User: The target is N-(5'-phosphoribosyl)anthranilate isomerase from Planctomycetota.

Target sequence: MLFHAKICGVRFKSDIEAVGQAGGDAIGLNFFPPSIRYVRPDEASALSEVARRLEIKCVGVFVNESAESIAQISQQVGLDVIQLHGDETLDDLKLIREATRLPVLRAIKLPTGPLDAETIESKTQPWISAGCDVLLDADAGAAHGGSGKTLDWDSVRQWAERSPEVNWTLAGGLTPENVAVAMQVSGAKSVDTASGAEQPKGTKSRERIAEFLNAALK

Starting minibinder: GLTDEEIDEAEAVMARIYEEWKAAAGGRLSARRVRLLRQFFEQMFADDTPMDEAEIRRRFAAFARAHGLN

Computed backbone of the complex, before any changes:
Amino acid sequence: MLFHAKICGVRFKSDIEAVGQAGGDAIGLNFFPPSIRYVRPDEASALSEVARRLEIKCVGVFVNESAESIAQISQQVGLDVIQLHGDETLDDLKLIREATRLPVLRAIKLPTGPLDAETIESKTQPWISAGCDVLLDADAGAAHGGSGKTLDWDSVRQWAERSPEVNWTLAGGLTPENVAVAMQVSGAKSVDTASGAEQPKGTKSRERIAEFLNAALK
Amino acid sequence: GLTDEEIDEAEAVMARIYEEWKAAAGGRLSARRVRLLRQFFEQMFADDTPMDEAEIRRRFAAFARAHGLN
């Protein structure tokens, strides 16, 4: 398991200090230029130095980026983990792994609502077999008007019970208010949030970081 | 400021613009082009006015002309 709780999309040293004060063990740095959470690699180098001093892992988040660019950014910044969050193929994974020699966390986008375990298995198993950890995320596509952008946590539990040796992270709409229940229902030992620690969206809140981590790491 | 949904919609449009430019450039953008795209994206996130895709693309075309990218 790569980490217990990740605060994703951090952009400032103060965000990382808040994570450290609350006992968090991972942050995400977003390298996708269209993202509101984007951070430049040269700025991210300073952030990773703070994280390292606090024993916080740095996860680099990439969307459809070349293996060469991922390797360059990873080395410049000092990343600990590569998170692939786009349409990357298993062929892309081979190139990325060769170029970085870092652990890979593969984001798997699942529909909201009930799913059978075979559906989750079919989407996750190719990546698990290729040696990745997986992060289960809610696909917020056409469901923008829905009440929640969370997965069906009981469906995730049923899948996880069939795959007890798999390292996986629960994501998708997790907040200080729901993460404890999400972990209890799904059986998750590793969780991720981005917007759940923000107020407003795109800006981390020290209080929400602390609340999330306190709820997740009790 | 913009609502969470307006931010998500803007990000989706900006992601499409970014991918279109990458494809037109043979799958990779120069560092200069990435910096200019990022500059445009930051301007759009800083604007409190909600915009649809047509307006974002109109502003992008004007930005591209101003920076010799047309």

Reply: All structures and effects described here are computed predictions, and none has been confirmed by experiment.

User: The first round changes the binder's helix 1 with M14->W and Y18->I. M14 grazes the target's P34, and Y18 rests against its F32, P33 and P34. What happens?

Reply: Predicted affinity falls sharply, and the starting design remains the parent. No reliable pose emerges, so the new contacts are unknown. Isoleucine may cover that hydrophobic loop poorly, or tryptophan may crowd it.

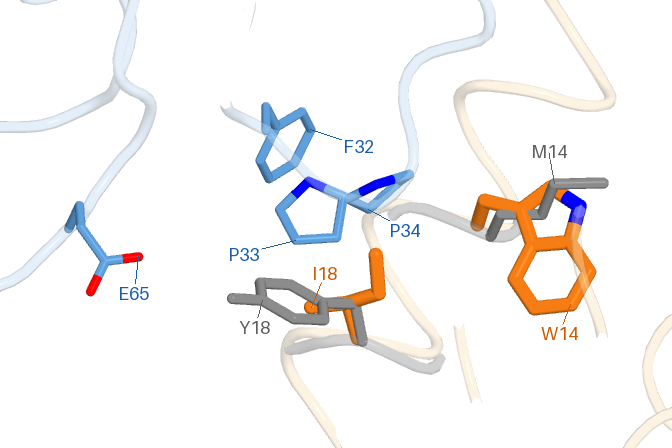
Y18->I and M14->W laid onto the parent's pose near target F32, P33 and P34, with old side chains gray, new ones orange and target residues blue. Here and below, any dashes link polar atoms that lie close in one sampled model; some don't hold up in repeat predictions, and the text doesn't count them.

User: What about Y18->I with R28->Y and V34->W? The binder's loop residue R28 forms a salt bridge with target E68, and V34, in helix 2, touches target P33.

Reply: This is expected to be a much weaker binder, again with an uncertain placement. Y18->I is the shared suspect, though removing the salt bridge or enlarging V34 could also contribute.

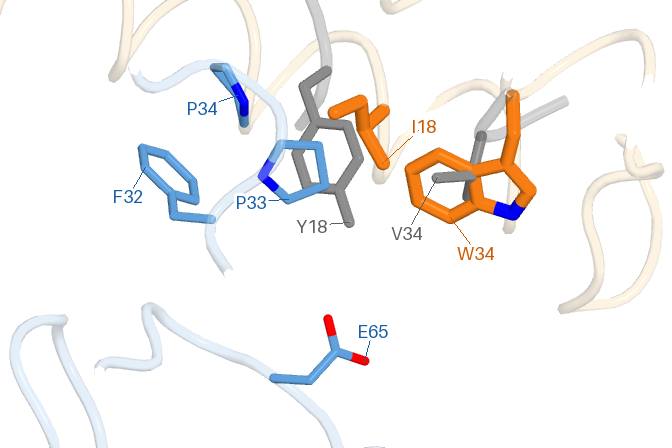
Y18->I and V34->W near target F32, P33 and P34.

User: And Y18->D alone, replacing the ring that lies on target F32, P33 and P34?

Reply: Predicted affinity decreases steeply. D18 reaches only P34, which binder A15 leaves and M14 now contacts. Aromatic rings stack well on prolines and phenylalanine, and a short, charged side chain probably cannot substitute.

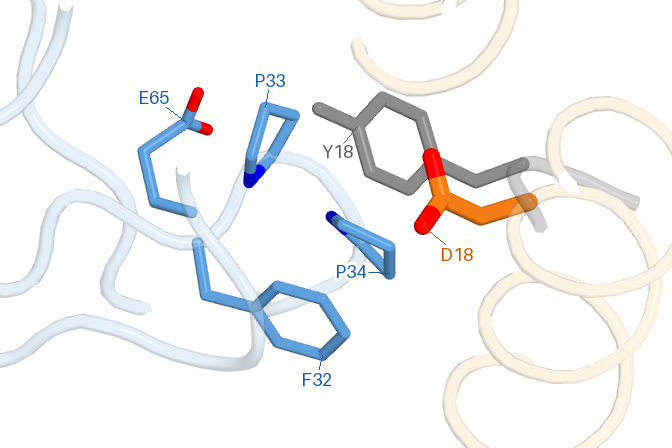
Y18->D beside target F32, P33 and P34.

User: Next is E19->F in helix 1, where the glutamate only brushes target F32 and N64.

Reply: Predicted binding is stronger, and this becomes the parent. F19 settles against both residues, while binder K22 gains a salt bridge to target E65. The ring likely extends the hydrophobic contact beside Y18, and removing a negative charge near E65 may help.

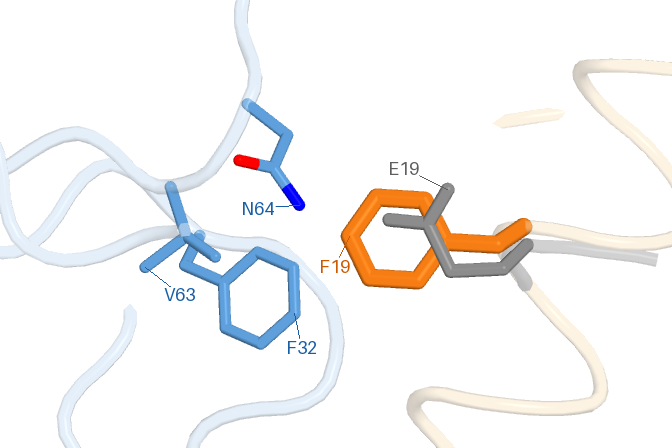
E19->F beside target F32, V63 and N64.

User: How do M14->L, F45->Y and D52->S fare together? M14 skims target P34, F45 in helix 2 lies against target S35 and I36, and the loop residue D52 has no lasting target contact.

Reply: Predicted affinity rises, and all three carry forward. Y45 keeps the packing and adds hydrogen bonds to the backbone of P34 and I36. Binder E11 shifts its packing from I36 to S35, while L14 and S52 behave like their predecessors. The new hydroxyl is a plausible cause, but it is not isolated.

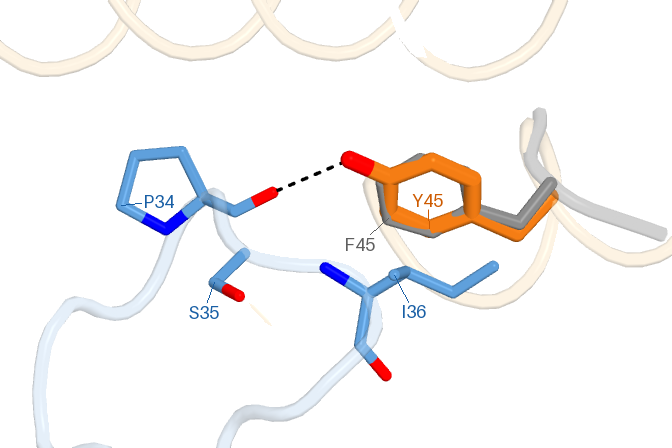
F45->Y beside target P34, S35 and I36.

User: Now W21->F in helix 1 and D47->Q in a loop. Neither original residue consistently touches the target.

Reply: The result is expected to be a stronger binder and takes over as the parent. Neither replacement makes steady target contact, so the contacts do not explain the gain.

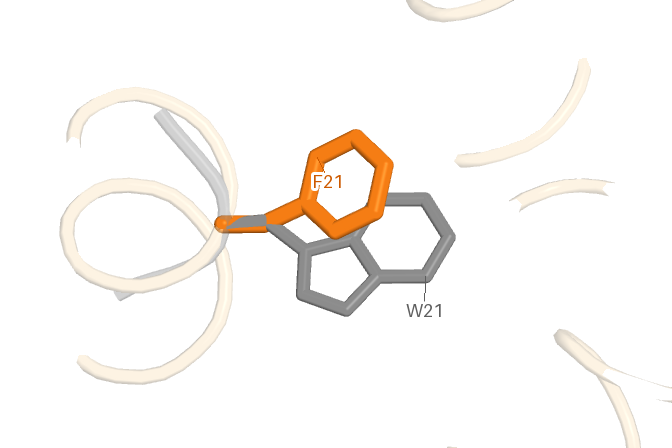
W21->F, with no target residue close enough to be drawn.

User: What of F19->L, R38->F and Y45->I? F19 contacts target F32 and N64. The binder's R38, in helix 2, hydrogen-bonds to the backbone of target P33 and S35 and leans on target Y38. Y45 has its backbone bonds and packing along P34, S35 and I36.

Reply: Predicted binding is weaker, so the parent stays. L19 retains only F32, F38 only Y38, and I45 only I36. These nonpolar side chains cannot hydrogen-bond to the loop's backbone, which may account for part of the loss.

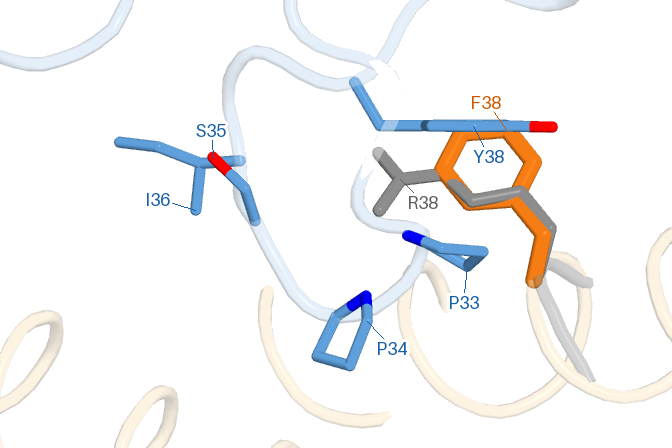
R38->F beside target P33, S35 and Y38.

User: Consider D4->T, Y18->D and K22->Y, all in helix 1. D4 touches target K201, Y18 covers target F32 through P34, and K22 pairs with target E65.

Reply: There is a large fall in predicted affinity, and no dependable pose. Y18->D was very damaging alone and could suffice here, leaving the other changes hard to judge.

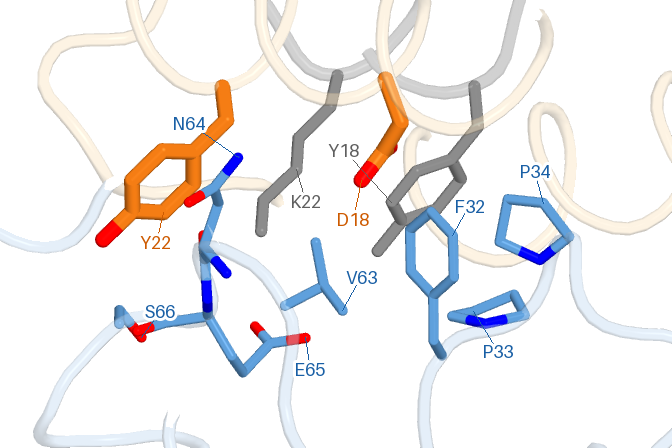
Y18->D and K22->Y near target F32, P33, P34 and E65.

User: Then E11->R, F19->W and Y45->Q? E11, in helix 1, touches target S35 and hydrogen-bonds to the backbone of I36. F19 meets target F32 and N64, and Y45 grips P34 through I36.

Reply: Predicted binding is far weaker. R11 sits near the likewise positive target K201, and binder D4 and I7 lose their target contacts. W19 keeps only F32, and Q45 only the bond to P34. Repulsion may dislodge the start of helix 1, compounding the lost packing.

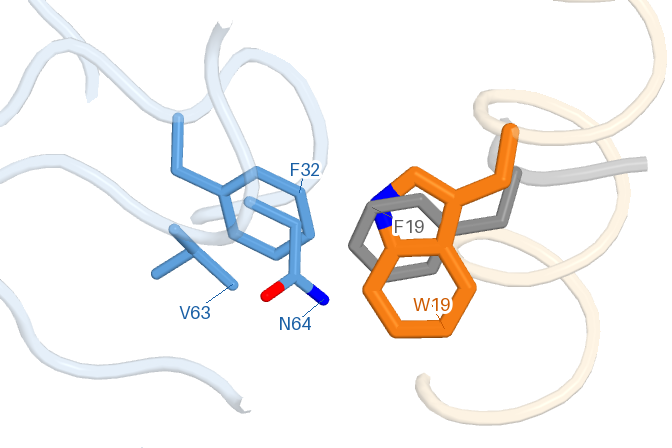
F19->W beside target F32, V63 and N64.

User: What do D4->Q and I7->W do? Both sit early in helix 1 against target K201, and I7 also touches target I36.

Reply: Predicted affinity decreases. Q4 leaves K201 for a hydrogen bond to the backbone of target G146. W7 keeps the same partners, but binder E11 loses its packing on S35. The bulky ring may fit poorly, or the acid near K201 may be missed.

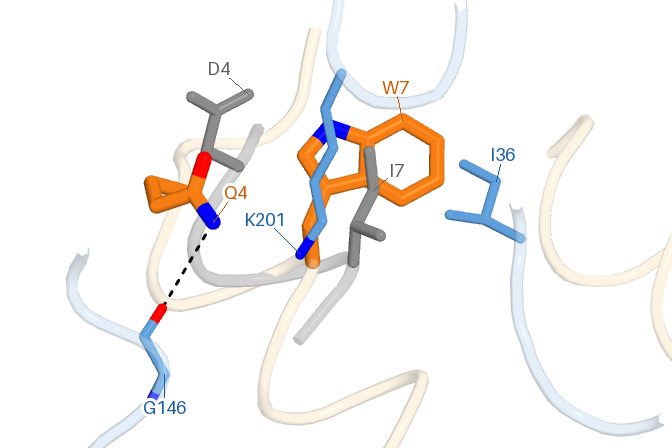
I7->W and D4->Q near target I36, G146 and K201.

User: How about R38->D alone, replacing the arginine that bonds to the backbone of target P33 and S35 and rests on target Y38?

Reply: Predicted affinity is about the same, and the parent is kept. D38 loses those bonds but still touches Y38, while binder D8 picks up target G145 and G146. The arginine's bonds appear dispensable, so they probably do not explain the earlier loss with R38->F.

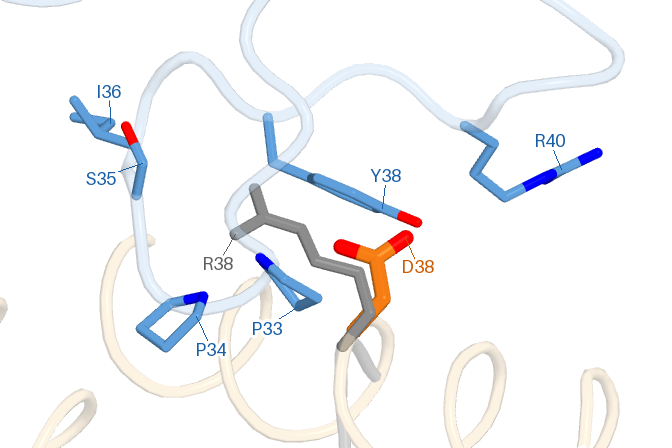
R38->D near target P33, S35, Y38 and R40.

User: And R38->N with F41->W? R38 has those same contacts, and F41, in helix 2, lies on target P33 and P34.

Reply: A much weaker binder is expected. N38 touches only target Y38. W41 stays on the prolines and bonds to the backbone of P33, but binder Y45 loses its bond to I36. Since position 38 tolerates aspartate, the larger ring at 41 is the likelier culprit, perhaps by displacing Y45.

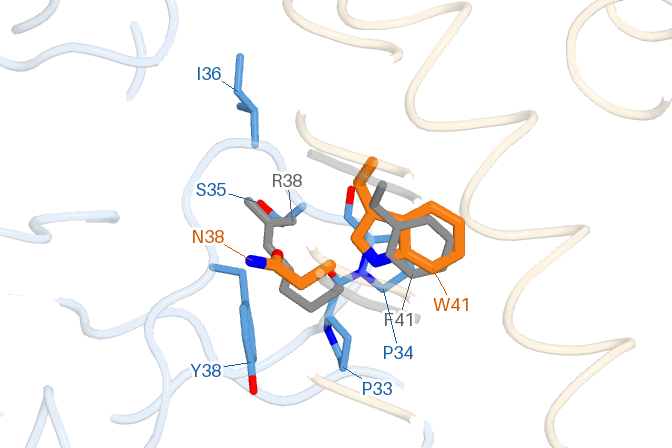
R38->N and F41->W beside target P33, P34, I36 and Y38.

User: Next come D8->N, F19->E and F41->Y. D8, in helix 1, forms a salt bridge with target K201. F19 sits on target F32 and N64, and F41 on the prolines.

Reply: Predicted affinity falls. N8 hydrogen-bonds to K201, and Y41 keeps both prolines. E19 makes only glancing contact, and binder K22 loses its salt bridge to E65. Undoing the favorable E19->F change probably explains at least some of this.

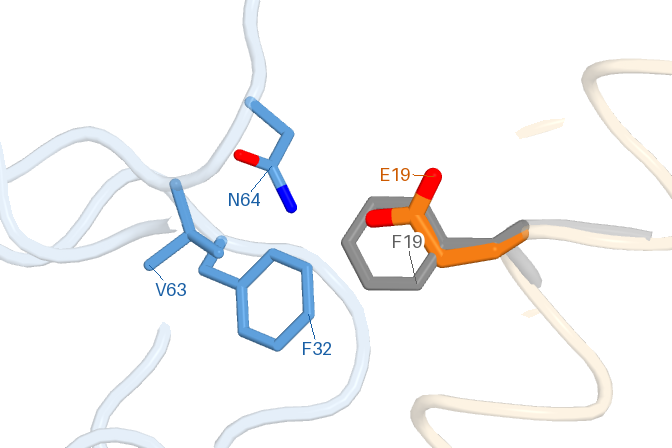
F19->E beside target F32, V63 and N64.

User: What follows from E11->L, F19->L and R38->K? E11 engages target S35 and I36, F19 touches F32 and N64, and R38 contacts P33, S35 and Y38.

Reply: The variant is expected to be a weaker binder. L11 moves to P34 without a backbone bond, L19 loses N64, and K38 loses the bond to P33. Binder Y45 also gives up its S35 packing and I36 bond, suggesting that E11 may help organize this part of the interface.

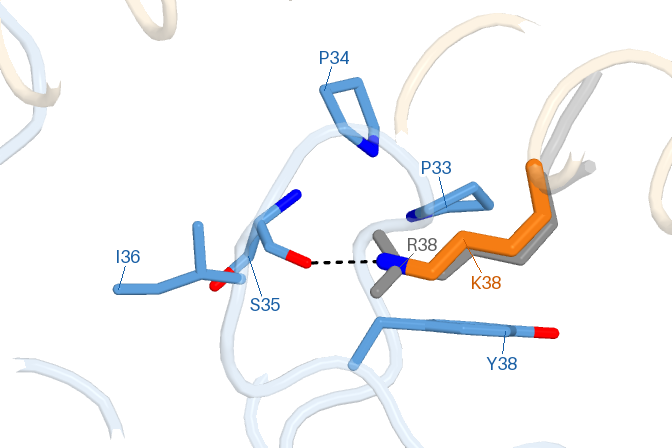
R38->K beside target P33, S35 and Y38.

User: Take F19->T, K22->R and D48->E. F19 lies against target F32 and N64, K22 pairs with target E65, and the loop residue D48 has no steady target partner.

Reply: Predicted binding is essentially unchanged, so the parent stands. T19 and E48 make no consistent target contact. R22 keeps the salt bridge and adds a bond to the backbone of N64, while binder E11 gains one to S35. These may offset the missing ring.

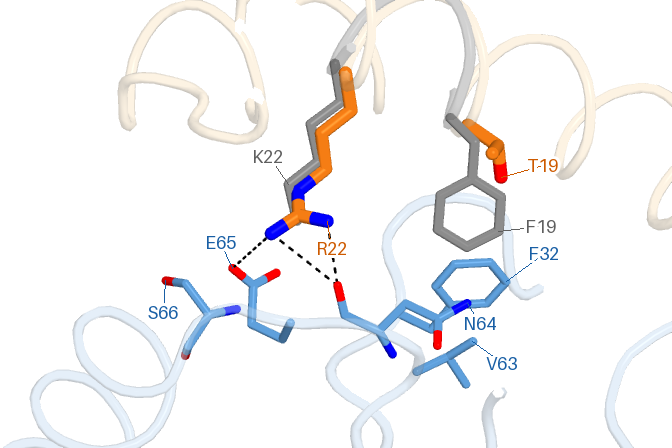
K22->R and F19->T near target F32, N64 and E65.

User: What about D4->E alone, where the aspartate touches target K201?

Reply: Predicted affinity holds level, and the change is not kept. E4 also touches K201, so a longer acid seems to serve equally well.

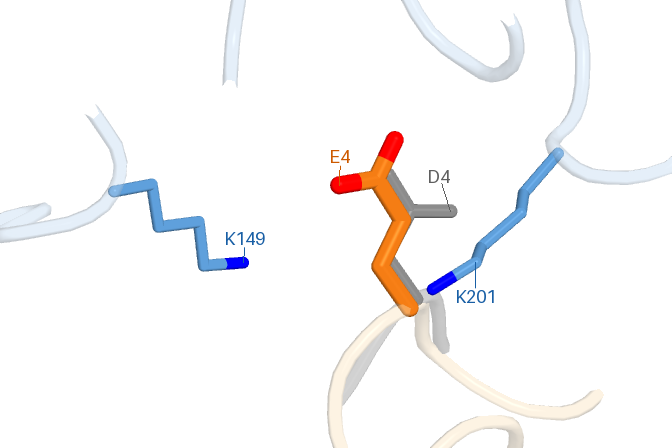
D4->E near target K149 and K201.

User: And F19->V with Y45->Q? F19 contacts target F32 and N64, while Y45 bonds to P34 and I36 and packs against S35 and I36.

Reply: Here predicted binding is weaker. V19 has no stable target contact, and binder V34 slips off P33. Q45 keeps the P34 bond and I36 packing but loses the rest. Removing both rings likely leaves too little packing, though their shares cannot be separated.

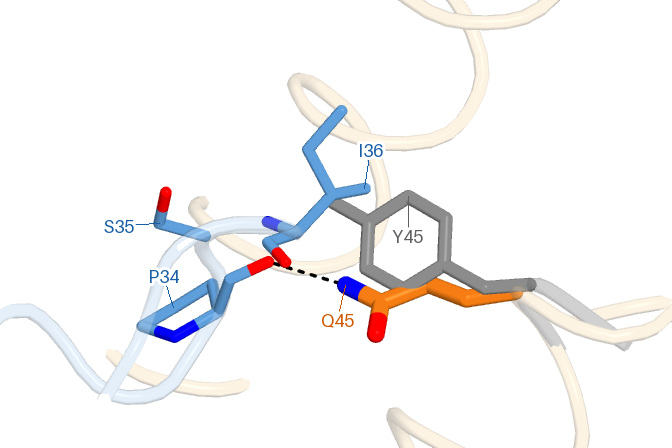
Y45->Q beside target P34, S35 and I36.

User: How do D8->R and R38->V compare? D8 pairs with target K201, and R38 contacts target P33, S35 and Y38.

Reply: Predicted affinity shows no clear change, and the parent remains. R8 touches target A140 and approaches the positive K149, while binder D4 takes over the K201 salt bridge and bonds to target S195. V38 rests on P33 and Y38. That handover may cushion the charge reversal.

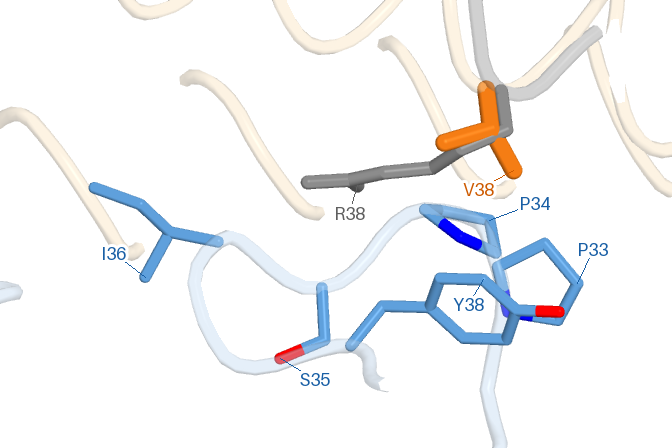
R38->V beside target P33, S35 and Y38.

User: Which design is best overall?

Reply: The parent from round six, carrying M14->L, E19->F, W21->F, F45->Y, D47->Q and D52->S. Its modelled interface is confident, and its predicted binding is far stronger than the starting design's.

Final sequence: GLTDEEIDEAEAVLARIYFEFKAAAGGRLSARRVRLLRQFFEQMYAQDTPMSEAEIRRRFAAFARAHGLN

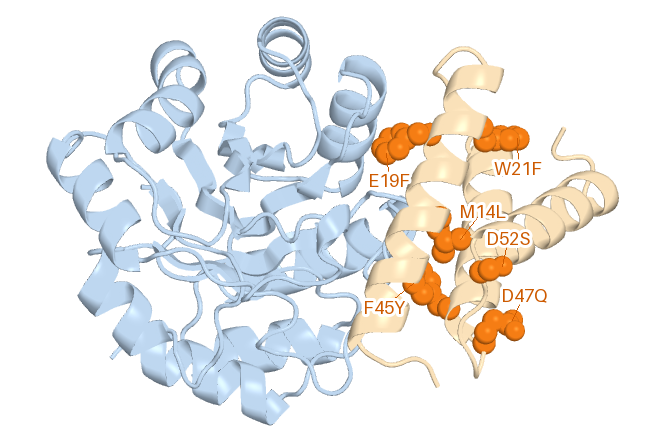
The whole final complex, with the target pale blue, the binder pale orange and side chains that differ from the start as orange spheres.

User: What does this target want from a binder?

Reply: The predictions favor aromatic rings around the target's F32 to I36 loop. Binder Y18 has the clearest support, F19 improves on glutamate, and F41 and Y45 appear well suited to the prolines and exposed backbone. They also favor E11 bonding to target I36, an acid at binder position 4 or 8 near target K201, and a positive residue at 22 facing target E65. Binder position 38 is comparatively tolerant.

Above all, avoid aspartate at 18. Isoleucine there, arginine at 11, tryptophan at 7 or 41, and losing the ring at 45 also look unfavorable, though these appear only alongside other changes.